Interviewer: The target is the N-acetyltransferase domain-containing protein from the DPANN group.

Target sequence: MKNLILKKAEKKNFEKIAKIYADEFSKPPYNEPWTLEKAKYKISCFSKYCEIWEIVCEDMLVGFVVVNPNQFFPGTIAFGEEIAIKEEFQEKGIGTKVFKELFNIYKRRNFKWFTGIALTRAKALKLYKKIGFNIEKEEVLISKKLN

Starting binder sequence: MELGVFDFQIGDYDIEVVITEEEDEDGDPEYVAYVEIKRDDEEYGIMFEMNDLDIDPDTDDLEEIAEEIAEEALKYV

Structure prediction before any mutation:
Amino acid sequence: MKNLILKKAEKKNFEKIAKIYADEFSKPPYNEPWTLEKAKYKISCFSKYCEIWEIVCEDMLVGFVVVNPNQFFPGTIAFGEEIAIKEEFQEKGIGTKVFKELFNIYKRRNFKWFTGIALTRAKALKLYKKIGFNIEKEEVLISKKLN
Amino acid sequence: MELGVFDFQIGDYDIEVVITEEEDEDGDPEYVAYVEIKRDDEEYGIMFEMNDLDIDPDTDDLEEIAEEIAEEALKYV
Repeated sequence: MKNLILKKAEKKNFEKIAKIYADEFSKPPYNEPWTLEKAKYKISCFSKYCEIWEIVCEDMLVGFVVVNPNQFFPGTIAFGEEIAIKEEFQEKGIGTKVFKELFNIYKRRNFKWFTGIALTRAKALKLYKKIGFNIEKEEVLISKKLN
Repeated sequence: MELGVFDFQIGDYDIEVVITEEEDEDGDPEYVAYVEIKRDDEEYGIMFEMNDLDIDPDTDDLEEIAEEIAEEALKYV
């Protein structure tokens, strides 16, 4: 992939982004019961407090990424909420380039950290370590089943 | 390693080019340019791998290289 562009998402493309969201997270290993309607709602919510980036390759929307600059102390930690690349465009080095561009974008805005949560079993974990992510040891995700 | 940061105004676009020296998988230098382009509410990020160009950061004029990269990046906007 020669020409990968991150573009600040336009509202006219939110439905296309939502379709990618629903399609990719309905598949293994996530297997979540997404509908287009739920994904459109989620994208609309993200648009209010996050920065949504279109991933464009050869004038085609091939994926998206959602970064929350306000998840923690604003202006310091950029939190990667979601990244999805259409299945037919996966494993072509796009993820590496996307993160390198994001690191530059938020570094130039004086953010100190880029953070996120990854499945321990995901193929992407090797990628994350390779591009410089550290595995945090002082924090864990906690949960309580409510039913 | 960040080698230089260069700012340009071309037409209505504000453009920032960051040229970096990184390592490839074999430990050899790899030069990468990160381009941010802004106009009003529009914002773009474009990455150029410069391995196809013979760049010598000790002798080349990095600002001239950055300006050429900025002009090339605008073709994708």

All structures and binding outcomes discussed here are computed by models, not measured in an experiment. The first trial is Y76D in the binder. What does Y76 do before the change, and what follows?

Designer: Y76 sits on the binder's helix, near its C-terminal end. Its ring rests against N3 and I5 of the target, and it also hydrogen-bonds to N3.

With D76 in place, predicted binding is greatly reduced. The model no longer settles on a trustworthy arrangement of the two chains, so there are no new contacts to read. A likely factor is reach: aspartate is much shorter than tyrosine and may fall short of N3. The reference remains the starting design.

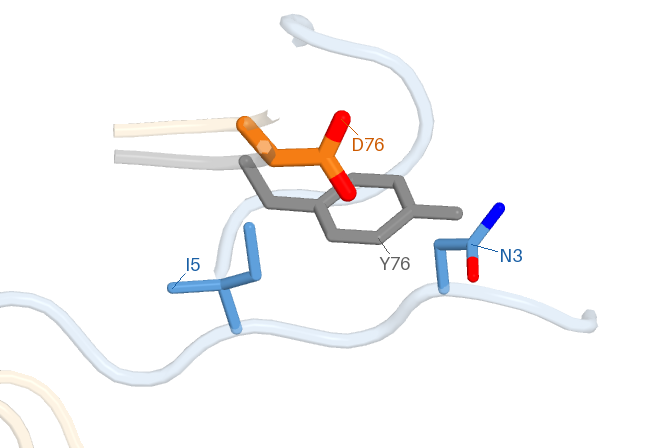
Close-up of Y76D, with the old side chain in gray, the new one in orange and target residues N3 and I5 in blue. Throughout, dashed lines are the polar contacts of just the one model drawn; only those that persist from model to model count as bonds in the text.

Interviewer: The next trial joins two mutations, E2N + E22I. What do those glutamates touch?

Designer: Both are on strands of the binder and both face positive charge. E2, on strand 1, forms salt bridges with the target's K107 and R108. E22, on strand 2, forms one with K100.

The pair is strongly disfavored by the calculation, and the docked arrangement can't be relied on. Neither N2 nor I22 carries a charge, so the probable reason is that three basic target residues lose their acidic partners. The trial can't say which mutation costs more. The reference stands.

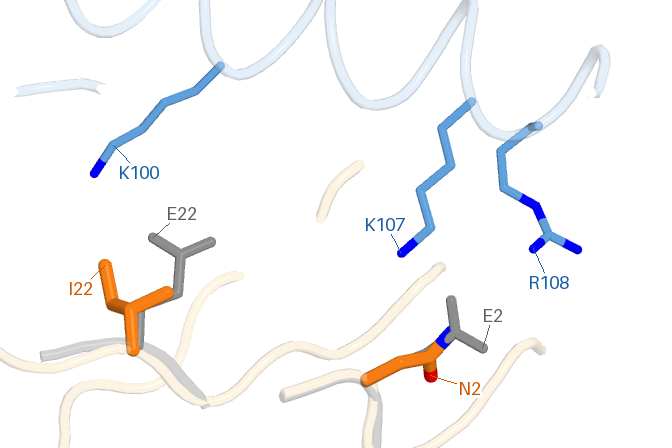
Close-up of E2N + E22I, with target residues K100, K107 and R108.

Interviewer: Position 2 comes up again, now as E2R + Y44S. What is Y44's role?

Designer: Y44 is on strand 4, where it lies against I5 and K7 of the target. E2 is still the partner of K107 and R108.

This double mutation is expected to hurt badly, and again no dependable interface emerges. R2 would put a positive charge beside two others, while S44 gives up a large aromatic surface for a small polar group. Either could do harm, and the trial doesn't separate them. Nothing is carried forward.

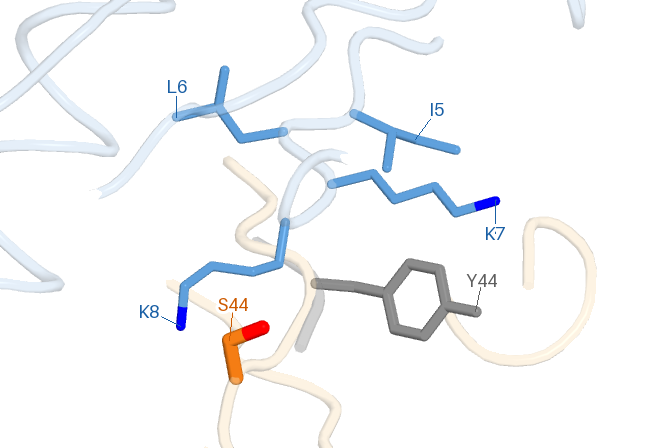
Close-up of Y44S from the trial of E2R + Y44S, with target residues I5, L6, K7 and K8.

Interviewer: Now a mutation on its own, E22A. Remind me what is at stake.

Designer: One salt bridge, from E22 on strand 2 to the target's K100. Alanine is small and uncharged, so it can't replace that link.

The variant ranks far worse than the reference, and the model loses its hold on the binding arrangement. Here the result belongs to position 22 alone. The likely explanation is the missing negative charge opposite K100, which also fits the earlier pair containing E22I. The reference is unchanged.

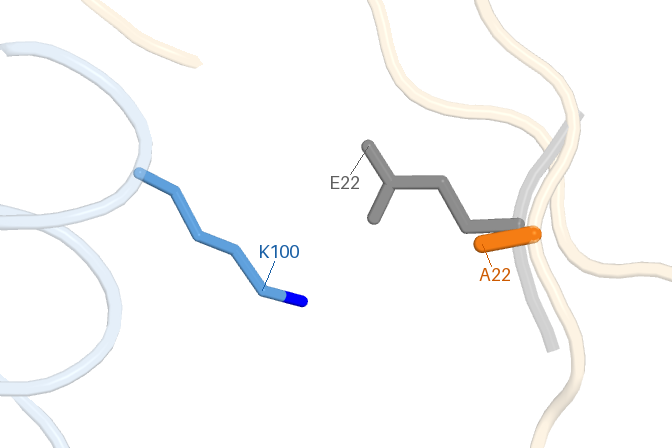
Close-up of E22A, with target residue K100.

Interviewer: Next is E16K, also on strand 2. What does E16 face?

Designer: It faces R108 on a target helix, and the two form a salt bridge. The mutation reverses the binder's charge at that point.

It is predicted to bind much more weakly, with no reliable contacts left to describe. Lysine and arginine are both positively charged, so repulsion in place of attraction is the simplest inference. E16 stays in the reference.

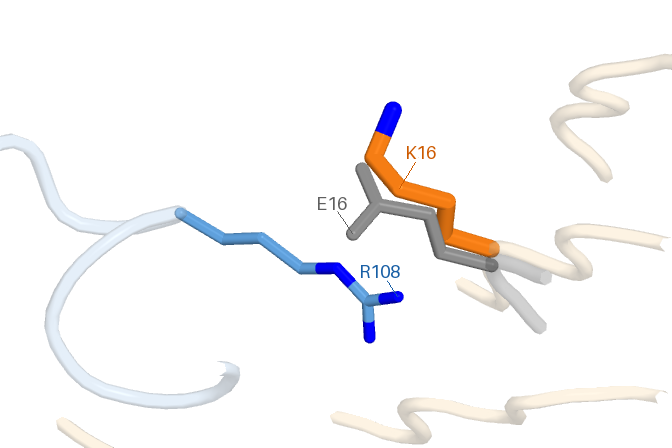
Close-up of E16K, with target residue R108.

Interviewer: Then Y34R, on strand 3. What does the tyrosine cover?

Designer: Y34 lies across three residues of a target helix: K100, E101 and N104. Arginine is also long, but it is charged and has no aromatic ring.

The calculation disfavors this mutation by a wide margin, and the predicted complex loses its definition. R34 would bring a positive charge close to K100 while removing the ring, which probably makes it a poor substitute even with E101 nearby. The reference keeps Y34.

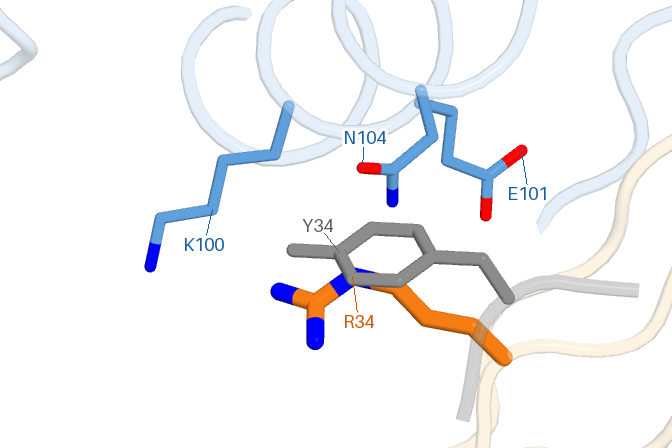
Close-up of Y34R, with target residues K100, E101 and N104.

Interviewer: The following trial is E43P, on strand 4. That glutamate seems busy.

Designer: It is. Its backbone pairs with the backbone of K8 on the target, its side chain forms salt bridges with K8 and R109, and it also sits against W53.

Proline here is expected to hurt severely, and the model finds no pose it can stand behind. Proline has no acidic group and fits poorly within a strand, so both the charge pairing and the strand contact are probably compromised. The mutation is dropped.

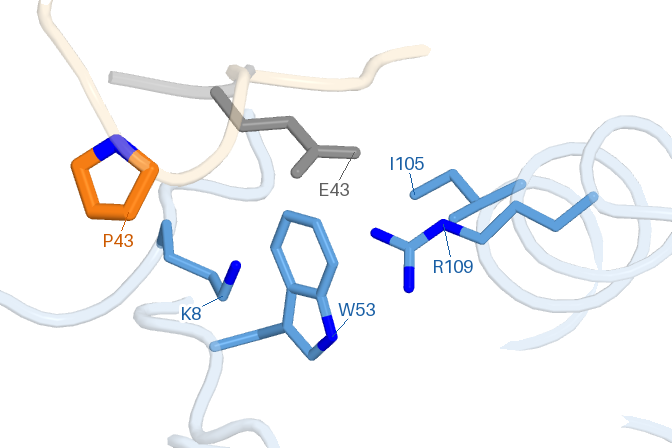
Close-up of E43P, with target residues K8, W53, I105 and R109.

Interviewer: Back to the helix, with Y76Q. The reference still has the tyrosine there?

Designer: Yes, with its ring against N3 and I5 and its hydrogen bond to N3. Glutamine gives up the ring but offers a neutral amide on a longer side chain than aspartate's.

This one ranks better than the reference. Q76 lies against K2 and N3, and its side chain hydrogen-bonds both to N3's side chain and to its backbone. Strand 4 draws closer as well: I46 and F48 now rest against N3, and M47 gains a backbone hydrogen bond to it. Glutamine's amide probably suits the polar N3 better than the ring does. Y76Q is carried forward, so the reference now has Q76.

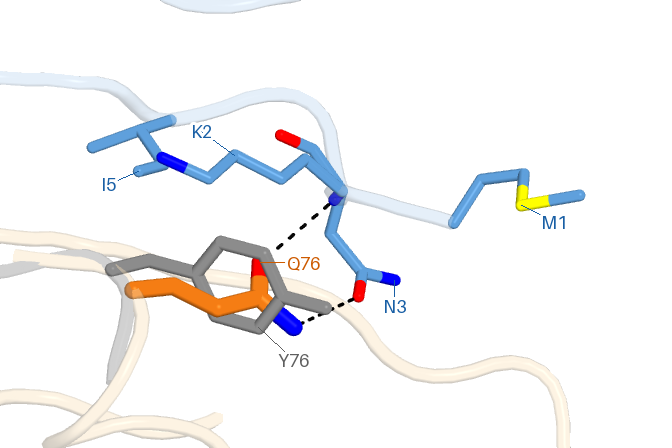
Close-up of Y76Q, with target residues M1, K2, N3 and I5.

Interviewer: From that new reference, the next trial is E25D + M47L. What do these two residues contribute?

Designer: E25 is in a loop and forms a salt bridge with K130 of the target. M47, on strand 4, has backbone hydrogen bonds to N3 and E101, while its side chain lies against K97, K100 and E101.

Together the mutations are predicted to bind far more weakly, and the modelled interface can't be trusted. On paper both swaps are mild: aspartate keeps the acid, and leucine keeps a greasy side chain. Something in the pair is badly tolerated, but this trial doesn't show which part. The reference stays with Q76 as its only mutation.

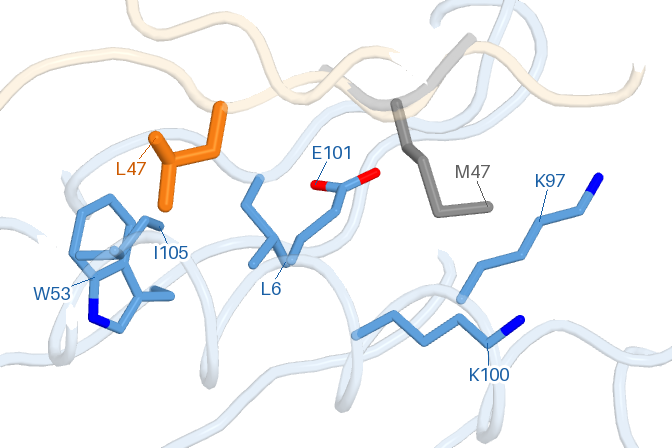
Close-up of M47L from the trial of E25D + M47L, with target residues L6, W53, K97, K100, E101 and I105.

Interviewer: Now V77S, at the very last residue of the binder. Does V77 meet the target at all?

Designer: Only in passing, with a slight contact to I5. Serine is a little smaller and polar.

Even so, predicted binding is sharply reduced, and no dependable arrangement is returned. Serine is less suited than valine to greasy I5, but so small a contact doesn't really account for so large a loss. I would leave this one partly unexplained. V77 remains.

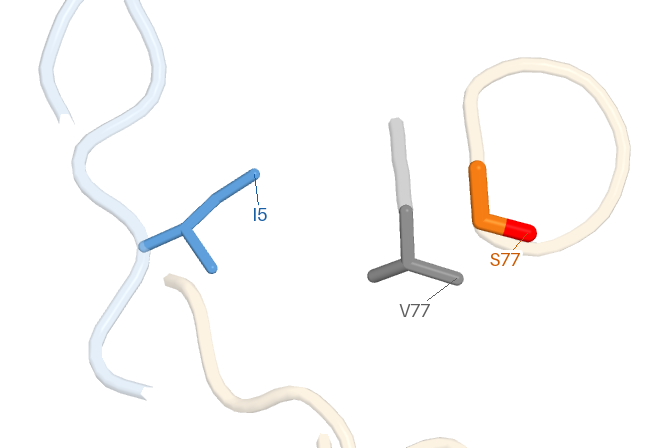
Close-up of V77S, with target residue I5.

Interviewer: Another pair follows, E36Q + G45S. Where do they sit?

Designer: On neighboring parts of the sheet. E36, on strand 3, lies against I105 of the target. G45, on strand 4, pairs through its backbone with the backbone of L6, and as a glycine it has no side chain to offer.

The pair is favored by the calculation. Q36 still covers I105. S45 keeps the backbone pairing with L6, and adds a hydrogen bond to E101 and contact with I105. One thing is lost: E43 no longer reaches R109, though it keeps its salt bridge with K8. The new contacts come from S45, whose small hydroxyl probably suits E101, but the two mutations were made together, so neither can claim the gain. Both are carried forward, and the reference now has Y76Q + E36Q + G45S.

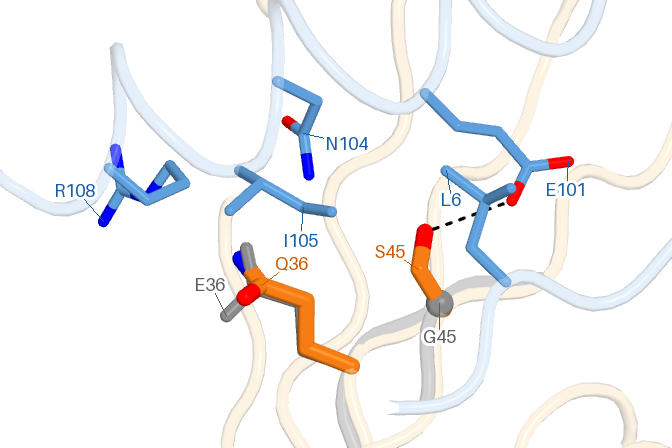
Close-up of E36Q + G45S, with target residues L6, E101, N104, I105 and R108.

Interviewer: M47L returns, this time alone. Has the methionine's job changed?

Designer: No. It still has its backbone hydrogen bonds to N3 and E101, and its side chain against K97, K100 and E101.

By itself the mutation ranks far worse, with no firm pose. That is informative, because leucine is just as greasy. Methionine is longer, unbranched and more flexible, so shape is the probable issue, though the contacts alone don't prove it. M47 stays in the reference.

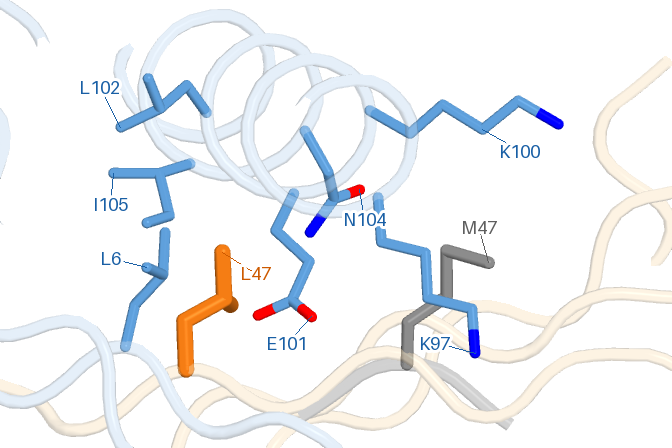
Close-up of M47L, with target residues K97, K100, E101, N104 and I105.

Interviewer: And E25D alone? The glutamate still pairs with K130?

Designer: It does, from its loop. Aspartate has the same charge on a side chain one carbon shorter.

Predicted binding is essentially unchanged. D25 is left with only a faint contact to K130 in place of the salt bridge, probably because of that shorter reach. The model seems to place little weight on this link. Since there is no gain, the reference keeps E25.

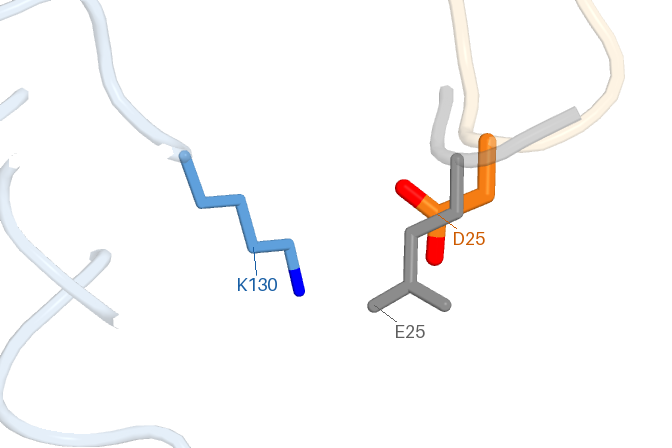
Close-up of E25D, with target residue K130.

Interviewer: Next is T20A, on strand 2. What does T20 touch?

Designer: Nothing on the target with any consistency. The mutation removes a hydroxyl and trims the side chain.

The calculation sees no real difference. A20 has no steady target contact either, which fits a position that takes no direct part in the interface. The reference doesn't change.

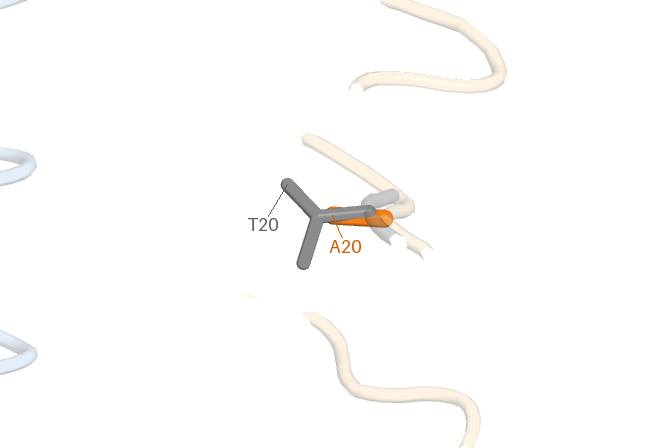
Close-up of T20A, where no target residue is close enough to be drawn.

Interviewer: Then comes M47L + V77I. Isoleucine is at least closer to valine than serine is.

Designer: It is, being greasy and slightly larger. V77 has its slight contact with I5, and M47 has the same backbone and side-chain contacts as before.

The combination is expected to hurt badly, and the complex again comes out poorly defined. M47L alone already produces a loss of this kind, so that mutation is enough to explain the result. Whether V77I helps, harms or does nothing stays hidden. Neither is kept.

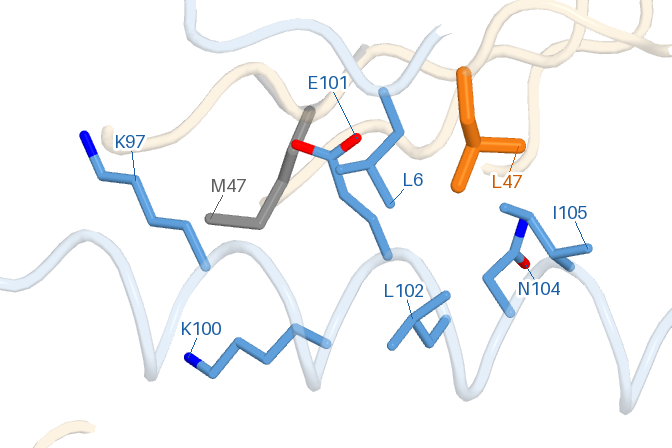
Close-up of M47L from the trial of M47L + V77I, with target residues K97, K100, E101, N104 and I105.

Interviewer: D52N is next, in a loop. Is there a partner on the target?

Designer: No steady one. The mutation swaps an acid for a neutral amide of nearly the same size.

Yet it ranks far worse than the reference, and the model can't place the binder with any assurance. The contacts don't explain this. The loss of negative charge may matter, either within the binder or toward a very basic target, but that is only a guess. D52 stays.

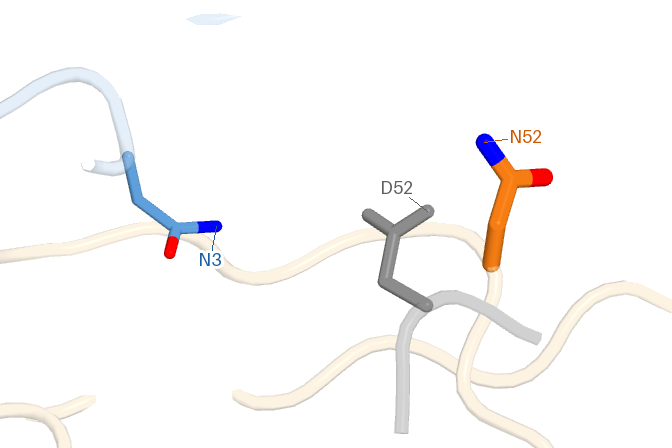
Close-up of D52N, with target residue N3.

Interviewer: The next trial is F48N + Q76E, so it revisits the helix position.

Designer: Both residues meet N3. F48, on strand 4, rests its ring against it. Q76 touches K2 and N3, with hydrogen bonds to N3's side chain and backbone.

Together they are strongly disfavored, and no usable interface is predicted. N48 gives up an aromatic surface, and E76 trades a neutral amide for a charged acid. Either may be responsible, and the trial leaves that open. The reference keeps F48 and Q76.

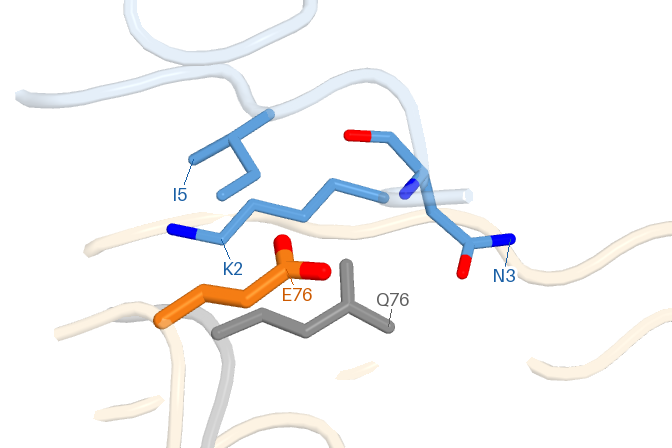
Close-up of Q76E from the trial of F48N + Q76E, with target residues K2, N3 and I5.

Interviewer: And M47L + D52N?

Designer: M47 is the strand 4 residue against K97, K100 and E101, with backbone links to N3 and E101. D52 has no steady target contact.

The pair is predicted to bind much more weakly, without a credible pose. Each mutation alone already causes a large predicted loss, so this is no surprise, and the two show no sign of rescuing each other. The reference is unchanged.

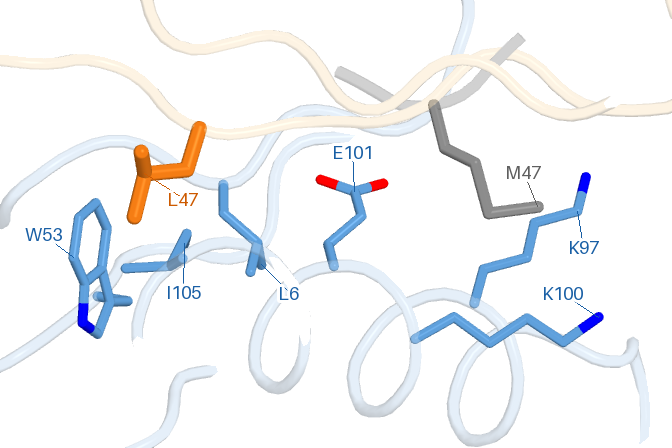
Close-up of M47L from the trial of M47L + D52N, with target residues L6, W53, K97, K100, E101 and I105.

Interviewer: That is the last trial. Which design stands at the end?

Designer: The reference with Y76Q + E36Q + G45S. It ranks far better than the starting design, and its interface is predicted with confidence.

Final design sequence: MELGVFDFQIGDYDIEVVITEEEDEDGDPEYVAYVQIKRDDEEYSIMFEMNDLDIDPDTDDLEEIAEEIAEEALKQV

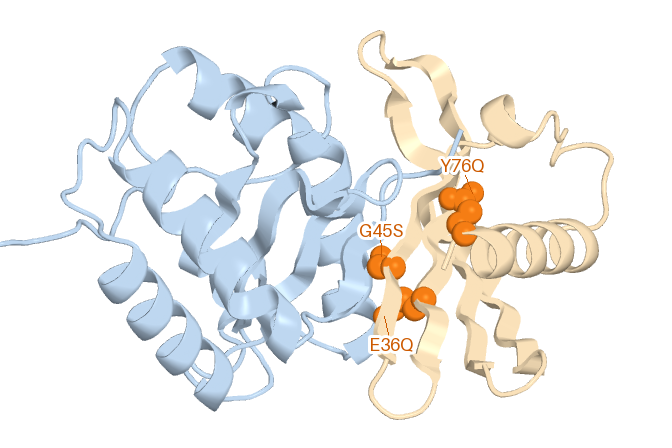
The whole final complex, with the target in pale blue, the binder in pale orange and the side chains that differ from the start as orange spheres.

Interviewer: So what does this target want from a binder?

Designer: Above all, the predictions favor negative charge facing its lysines and arginines. E22 opposite K100 is the clearest case, because removing that charge alone is costly. E16 opposite R108 shouldn't become positive. E2, facing K107 and R108, and E43, facing K8, look like they belong to the same pattern, though E2 was only changed alongside other residues, and E43P disturbs the backbone as well as the charge. E25 is more forgiving: aspartate does as well there.

Between those charges, the target wants well-shaped surface. Y34 should stay aromatic rather than become arginine, over K100, E101 and N104. M47 should stay methionine, since even leucine is predicted to be costly. Y44 and F48 offer aromatic cover for I5 and K7, and for N3, but their mutations were tested only in pairs, so their importance is likely rather than shown.

Around N3, the predictions favor a neutral side chain long enough to hydrogen-bond. Glutamine at position 76 ranks above tyrosine, and aspartate is a poor choice. Glutamate was tried only together with F48N, so it remains unsettled. On strand 4, serine at position 45 adds contacts with E101 and I105 while keeping the backbone pairing with L6, but its benefit can't be separated from that of Q36.

Finally, a missing contact is no license to mutate. T20 tolerates alanine, but D52N and V77S are both predicted to be very harmful despite little or no contact with the target. The predictions favor leaving D52 and V77 alone, even though the reason isn't clear.